Side-chain substitutions in a minibinder against a DUF4440 protein

The target was a bacterial DUF4440 domain-containing protein. Its site consisted mainly of a helical surface, bordered by loops.

Target sequence: MRSTLSLTCVLLATACAGGSAPPAGLSAEDVAAIKRTERNWVQAMLAGDWSAGAAIHTPDAVRMPPNAPDVRGRAAILTALPQYGKPTAFTLESPEIDGRGDLAYAWERVSYTSSKLVITGRGLVIFRKQPDGSWLADRVIWNSDQPLPK

Starting minibinder, 89 residues: MRFKFPDGPVDDDDFDYYLNDFLREGSALLSDLDDPDNVEEALKLIEDFSKFLDKNPDHPDADEWKKYAKEVRKVVLEDPERRRRRRRR

Predicted starting complex, target first:
Amino acid sequence: MRSTLSLTCVLLATACAGGSAPPAGLSAEDVAAIKRTERNWVQAMLAGDWSAGAAIHTPDAVRMPPNAPDVRGRAAILTALPQYGKPTAFTLESPEIDGRGDLAYAWERVSYTSSKLVITGRGLVIFRKQPDGSWLADRVIWNSDQPLPK
Amino acid sequence: MRFKFPDGPVDDDDFDYYLNDFLREGSALLSDLDDPDNVEEALKLIEDFSKFLDKNPDHPDADEWKKYAKEVRKVVLEDPERRRRRRRR
Repeated sequence: MRSTLSLTCVLLATACAGGSAPPAGLSAEDVAAIKRTERNWVQAMLAGDWSAGAAIHTPDAVRMPPNAPDVRGRAAILTALPQYGKPTAFTLESPEIDGRGDLAYAWERVSYTSSKLVITGRGLVIFRKQPDGSWLADRVIWNSDQPLPK
Repeated sequence: MRFKFPDGPVDDDDFDYYLNDFLREGSALLSDLDDPDNVEEALKLIEDFSKFLDKNPDHPDADEWKKYAKEVRKVVLEDPERRRRRRRR
């Protein structure tokens, strides 16, 4: 009496993991890894650690600032980040993180204050999962809530 | 030719002025490393920035910017191998 019911339950549990469901969203571990990358980004900029700030981006990442040319690739990003200035205040919230497989997006609300830049706004970040399980920023675009200069 | 650092030490306001010029020109050149003229120009700009930093050793941030300049150069030199590997795939 021990064999048929146990085998059926094991097989059904294994089959149900992937067979009939729509493609799964991010796991809790994926979301946690994305949030770790976001925290590392905030910490790097607050410290003025431009190398650490560039490192949260993929090698071919593109940053798309408002009213300015694209910054393409990790080398250019490393050179661009000090132009923002070391912030005295930097907060970042991601009320929406979603994705599938090795691709995710985050809607971010940002506040950044330095001697060179004051911005409050929102952004959209495309993240890509790396072979080691970390998630890096691959495309970054944001807008400012500030009025255009006169 | 395109952009020149001064031959001697400068005060802190001028240091920030030339630093910002380096950062602006560097990020523009480095955004198109598929162009080998931009790679060569970027490496020259980084070398000239390093020489400028050497002429300003008393600036409180000079040592930090020297470490940064070495990191920028390292990333620039690694980028051509990464692009070559991508083309093979």

Every structure and outcome described here was predicted, and none came from measurement. In the starting model, binder helix 1 ran from target Lys116 past Gln83 and Thr79 to Arg72, while helix 3 covered target Trp50, Leu78 and Pro82. Each design was made from, and compared with, the best one so far, called the incumbent. Substitutions always refer to the binder.

1. N20V/L30V/Y68F altered both contact helices. Binder Asn20 had hydrogen-bonded to target Lys116, and Leu30 had rested on target Ala75 and Ala76. Binder Tyr68 had lain against target Trp50, Leu78 and Pro82, hydrogen-bonding to the Leu78 backbone. Predicted affinity fell sharply, and the binder could not be placed reliably. Valine and phenylalanine cannot make those side-chain hydrogen bonds, but no single substitution could be blamed.

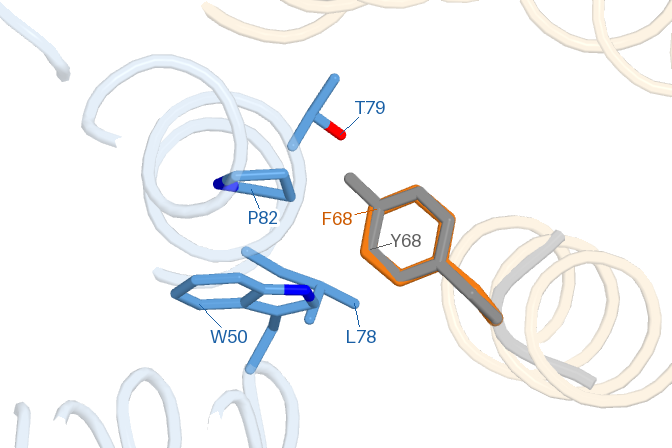
Y68F beside target Trp50, Leu78, Thr79 and Pro82, with the old side chain gray, the new one orange and target residues blue. Throughout, dashed lines are the polar contacts of just the one model drawn; the description keeps to bonds found in a majority of the models.

2. L23W replaced a helix 1 leucine that sat against target Pro82 and Gln83, its backbone hydrogen-bonded to the latter. The design underperformed badly in silico. No dependable binding arrangement emerged, perhaps because the bulky indole did not fit where leucine had.

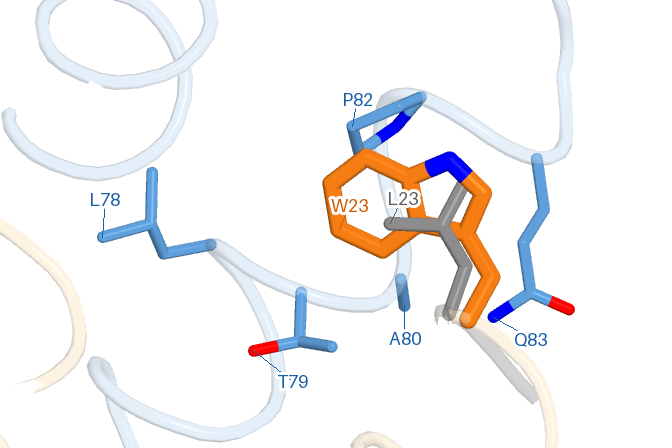
L23W with target Thr79, Pro82 and Gln83.

3. R86K exchanged basic residues at a helix 3 position without lasting target contact. Predicted affinity was essentially unchanged, and the starting design remained the incumbent. Lysine did not engage the target either. Elsewhere, binder Ser27 lost its hydrogen bond to target Gln83, and Ser31 its packing against target Arg72, at no evident cost.

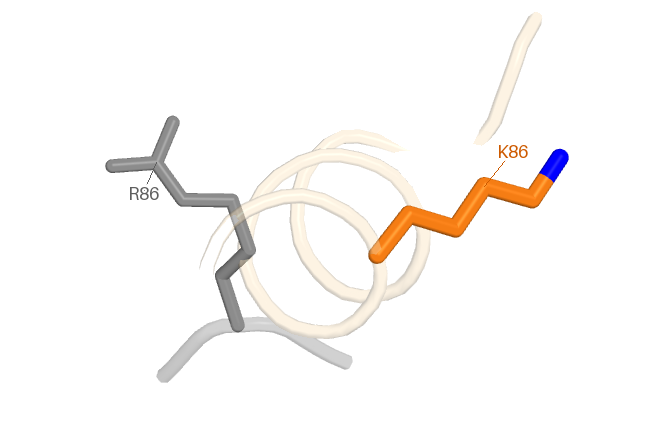
R86K, with no target residue near enough to draw.

4. N20M removed the helix 1 amide that hydrogen-bonded to target Lys116. Predicted affinity rose, and this design became the incumbent. Met20 lay against target Gln83 and Lys116, while binder Asp16 gained a salt bridge to that lysine. Methionine probably suited the aliphatic stems of these polar residues, leaving the lysine's charged tip available to aspartate.

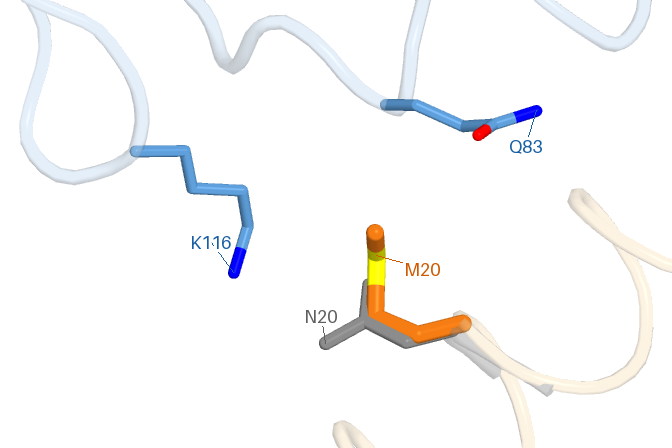
N20M with target Gln83 and Lys116.

5. L30M put a longer, unbranched side chain where helix 1 met target Ala75 and Ala76. It was computed to be favorable and joined N20M in the incumbent. Met30 touched the same alanines, so the contacts alone did not explain the gain. A flexible chain may have settled more closely over their small methyl groups.

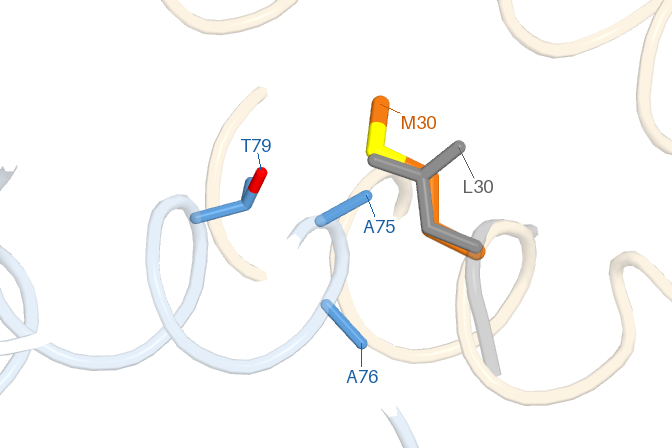
L30M beside target Ala75, Ala76 and Thr79.

6. M30W exchanged that methionine, lying over target Ala75 and Ala76, for a large aromatic residue. Predicted affinity dropped steeply, and the model found no convincing placement for the binder. Hydrophobicity alone was apparently insufficient here, and the rigid ring may have kept the helices apart.

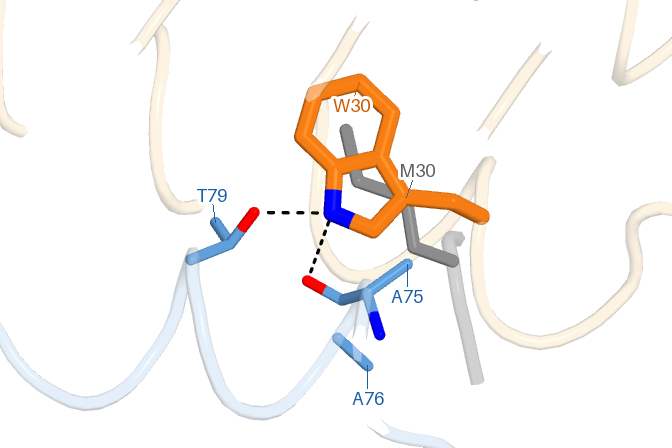
M30W beside target Ala75, Ala76 and Thr79.

7. V72A shortened the helix 3 valine that pressed against target Leu78. The substitution was computed to be strongly unfavorable. Alanine only grazed Leu78, and binder Tyr68 lost its packing against target Trp50, although it gained a hydrogen bond to target Thr79. Valine probably both filled hydrophobic space and positioned the tyrosine one helical turn away.

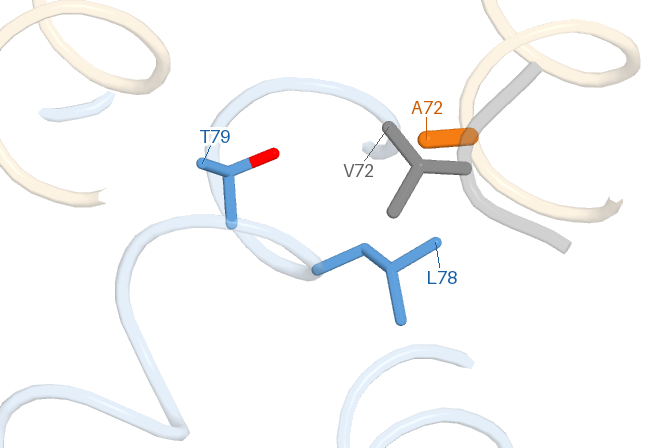
V72A with target Leu78 and Thr79.

8. D16Y/L23M/V76L changed the aspartate paired with target Lys116, the leucine against target Thr79, Pro82 and Gln83, and a helix 3 valine that skimmed target Ala75. In silico, the design underperformed by a wide margin. Binder Tyr16 lay against the lysine without a salt bridge, Met23 lost target Thr79 and the backbone hydrogen bond to Gln83, and Leu76 found no stable partner. Binder Met20 also left the lysine, and Ser27 lost its bond to target Gln83. The weakened polar network may have contributed.

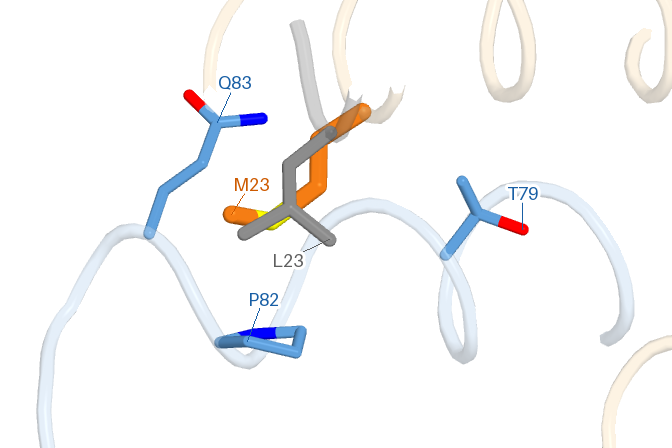
L23M with target Thr79, Pro82 and Gln83.

9. F22L/R24M/M30Q lay entirely in helix 1. Binder Phe22 and Arg24 had only brushed target Thr79 and Gln83, respectively, whereas Met30 had covered target Ala75 and Ala76. A large fall in predicted affinity followed, with no trustworthy model of the complex. A polar amide plausibly suited the alanines poorly, although M30Q was never tested alone.

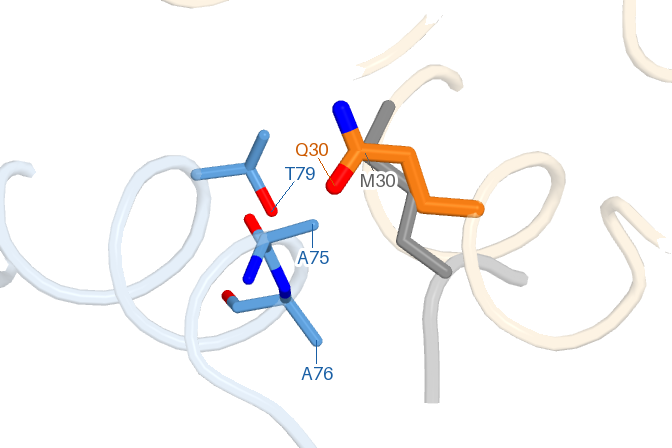
M30Q near target Ala75, Ala76 and Thr79.

10. S27D placed a charge in helix 1, where serine had nestled against target Thr79 and Ala80 and hydrogen-bonded to Gln83. This was computed to be highly unfavorable. Aspartate made only glancing contacts, and binder Ser31 lost its hold on target Arg72, although some new packing appeared elsewhere. A carboxylate is costly to strip of water, and this close-fitting spot probably offered too little compensation.

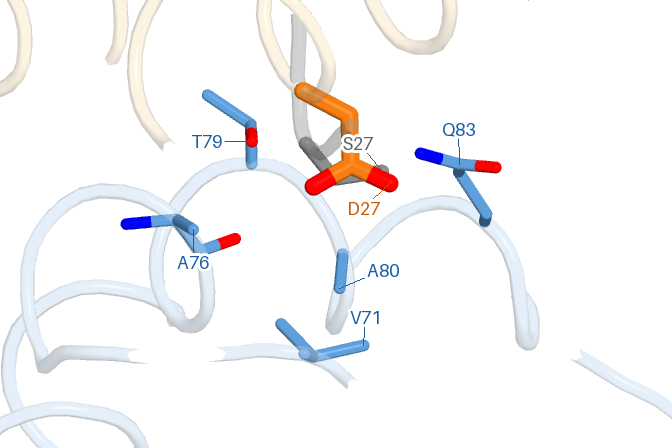
S27D among target Val71, Ala76, Thr79, Ala80 and Gln83.

11. S31G/E71V/R84E removed a helix 1 serine that leaned on target Arg72 and hydrogen-bonded to its backbone. In helix 3, Glu71 had lightly touched target Ser51 and Leu78, and Arg84 had lacked a regular partner. The design underperformed in silico. The binder sat differently, with its Gly31 backbone bonded to target Arg72 and its Val71 against target Ile141. Losing the serine hydroxyl may have loosened the original arrangement, but that effect was not isolated.

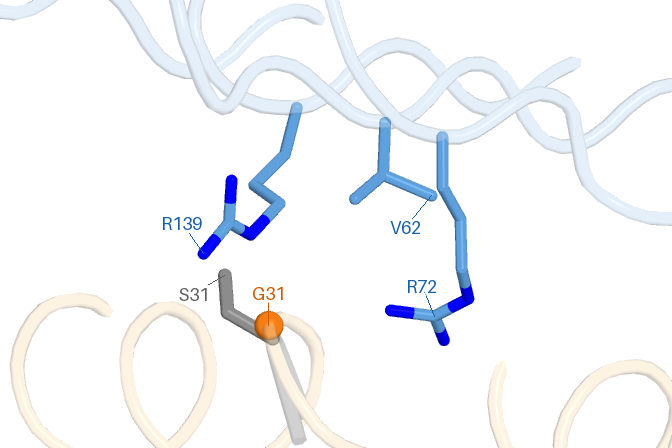
S31G with target Val62, Arg72 and Arg139.

12. L23R/L33I/D34Y replaced the leucine against target Thr79, Pro82 and Gln83, along with two binder loop residues. Of these, Leu33 had grazed target Ala75, and Asp34 had made no persistent contact. Predicted affinity fell far below the incumbent's, and the binding geometry was uncertain. Charge at a nonpolar packing position was a plausible cause, though the loop substitutions could also have mattered.

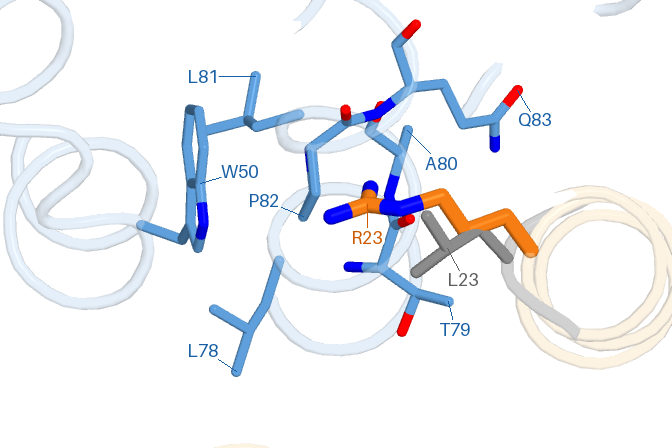
L23R near target Trp50, Thr79, Pro82 and Gln83.

13. R84A trimmed a helix 3 arginine that had no sustained contact with the target. Predicted affinity held about level, so the incumbent stayed. Alanine likewise made no stable contact, suggesting that this position mattered little. Binder Val75 lost its packing against target Leu78 without an apparent penalty.

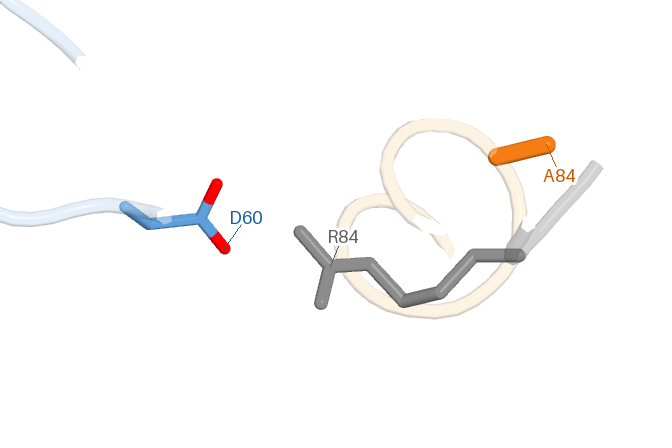
R84A with target Asp60.

14. G26A/E41D/V72A spanned all three helices. Binder Gly26 had scarcely reached target Thr79, Glu41 had not engaged the target, and Val72 had rested on target Leu78. The combination was computed to be unfavorable. Binder Ala26 now met target Thr79, displacing some neighboring contacts, but Ala72 again hardly reached target Leu78. The loss was smaller than with V72A alone, so the accompanying substitutions may have partly compensated.

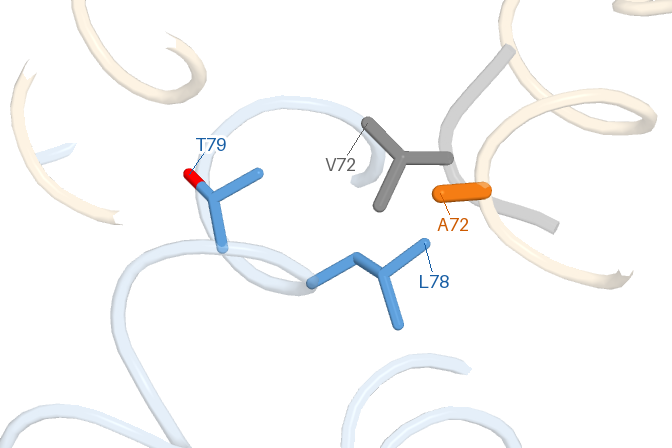
V72A beside target Leu78 and Thr79.

15. E71D shortened the helix 3 glutamate that brushed target Ser51 and Leu78. The design roughly matched the incumbent in silico and was not kept. Aspartate hydrogen-bonded to target Ser51, and binder Ser27, Met30 and Val72 gained contacts with target Thr79. Added contacts thus did not guarantee a gain, possibly because exposed hydrogen bonds merely replace bonds to water.

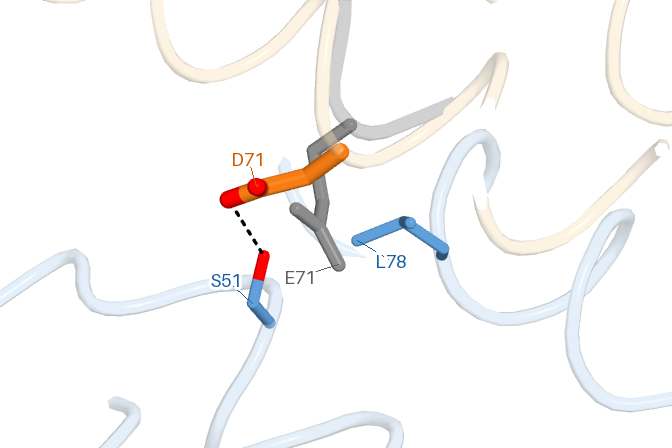
E71D with target Ser51 and Leu78.

16. S27L/S31E/R84I enlarged the serine facing target Thr79, Ala80 and Gln83 and the serine holding target Arg72, and replaced the unengaged binder Arg84. Predicted affinity fell heavily. The binder shifted, bringing its Leu27 against target Leu103 and Arg139 and its Glu31 into a salt bridge with target Arg128. The larger side chains probably fitted poorly in the original arrangement.

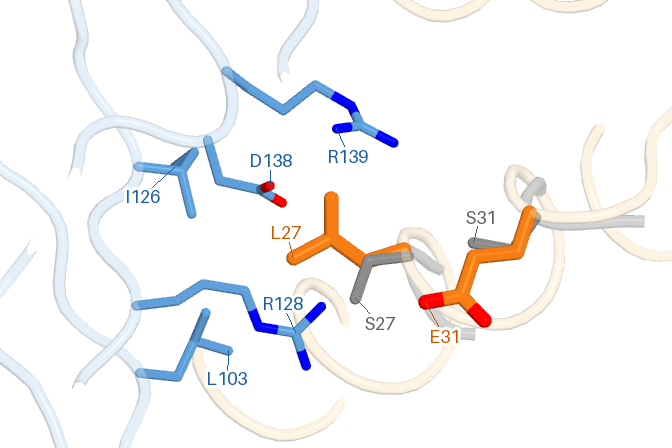
S27L/S31E with target Leu103, Arg128 and Arg139.

17. S27T/S31T/R82Y added a methyl group to each of those serines, which contacted target Thr79, Ala80, Gln83 and Arg72, and replaced a helix 3 arginine with no consistent partner. The design outperformed the incumbent in silico and succeeded it. Binder Thr27 reached target Val71 and hydrogen-bonded to Thr79, Gln83 and the Ala80 backbone. Binder Thr31 preserved the hold on target Arg72, Tyr82 met target Pro59, and Met30 and Val72 gained packing against target Thr79. Threonine plausibly added packing while retaining the hydroxyl, but the three contributions were not separated.

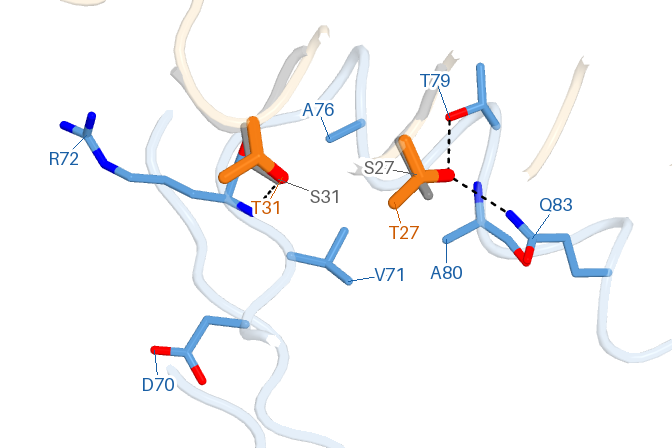
S27T/S31T with target Val71, Arg72, Thr79, Ala80 and Gln83.

The best design overall was design 17, carrying N20M/S27T/L30M/S31T/R82Y. It far outperformed the starting binder in silico, and its interface was modelled with confidence.

Final sequence: MRFKFPDGPVDDDDFDYYLMDFLREGTALMTDLDDPDNVEEALKLIEDFSKFLDKNPDHPDADEWKKYAKEVRKVVLEDPEYRRRRRRR

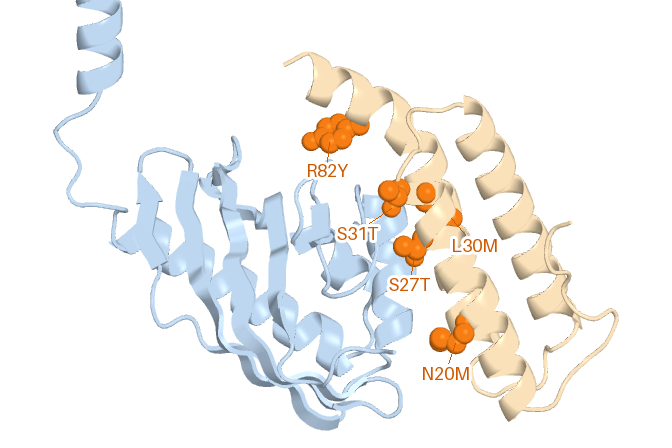
The final complex, with the target pale blue, the binder pale orange and side chains that differ from the start as orange spheres.

Along binder helix 1, the predictions favored nonpolar side chains of moderate size: methionine at 20 against target Gln83 and Lys116, leucine at 23 against target Thr79, Pro82 and Gln83, and methionine at 30 over target Ala75 and Ala76. Small hydroxyl-bearing residues suited positions 27 and 31, with threonines in the best combination. At either end, binder Asp16 and Asp34 formed modelled salt bridges with target Lys116 and Arg72, respectively.

On helix 3, the favored design kept aromatic Trp65 and Tyr68 against target Trp50 and Pro82, and its Val72 and Val75 against target Leu78. Binder Tyr82 added a contact of uncertain individual value, while single substitutions at binder positions 71, 84 and 86 made little difference.

The predictions argued against tryptophan at binder position 23 or 30, aspartate at 27 and alanine at 72. Arginine at 23, glutamine at 30, leucine at 27 and loss of the hydroxyl at 31 or 68 were also suspect, though each appeared only alongside other substitutions.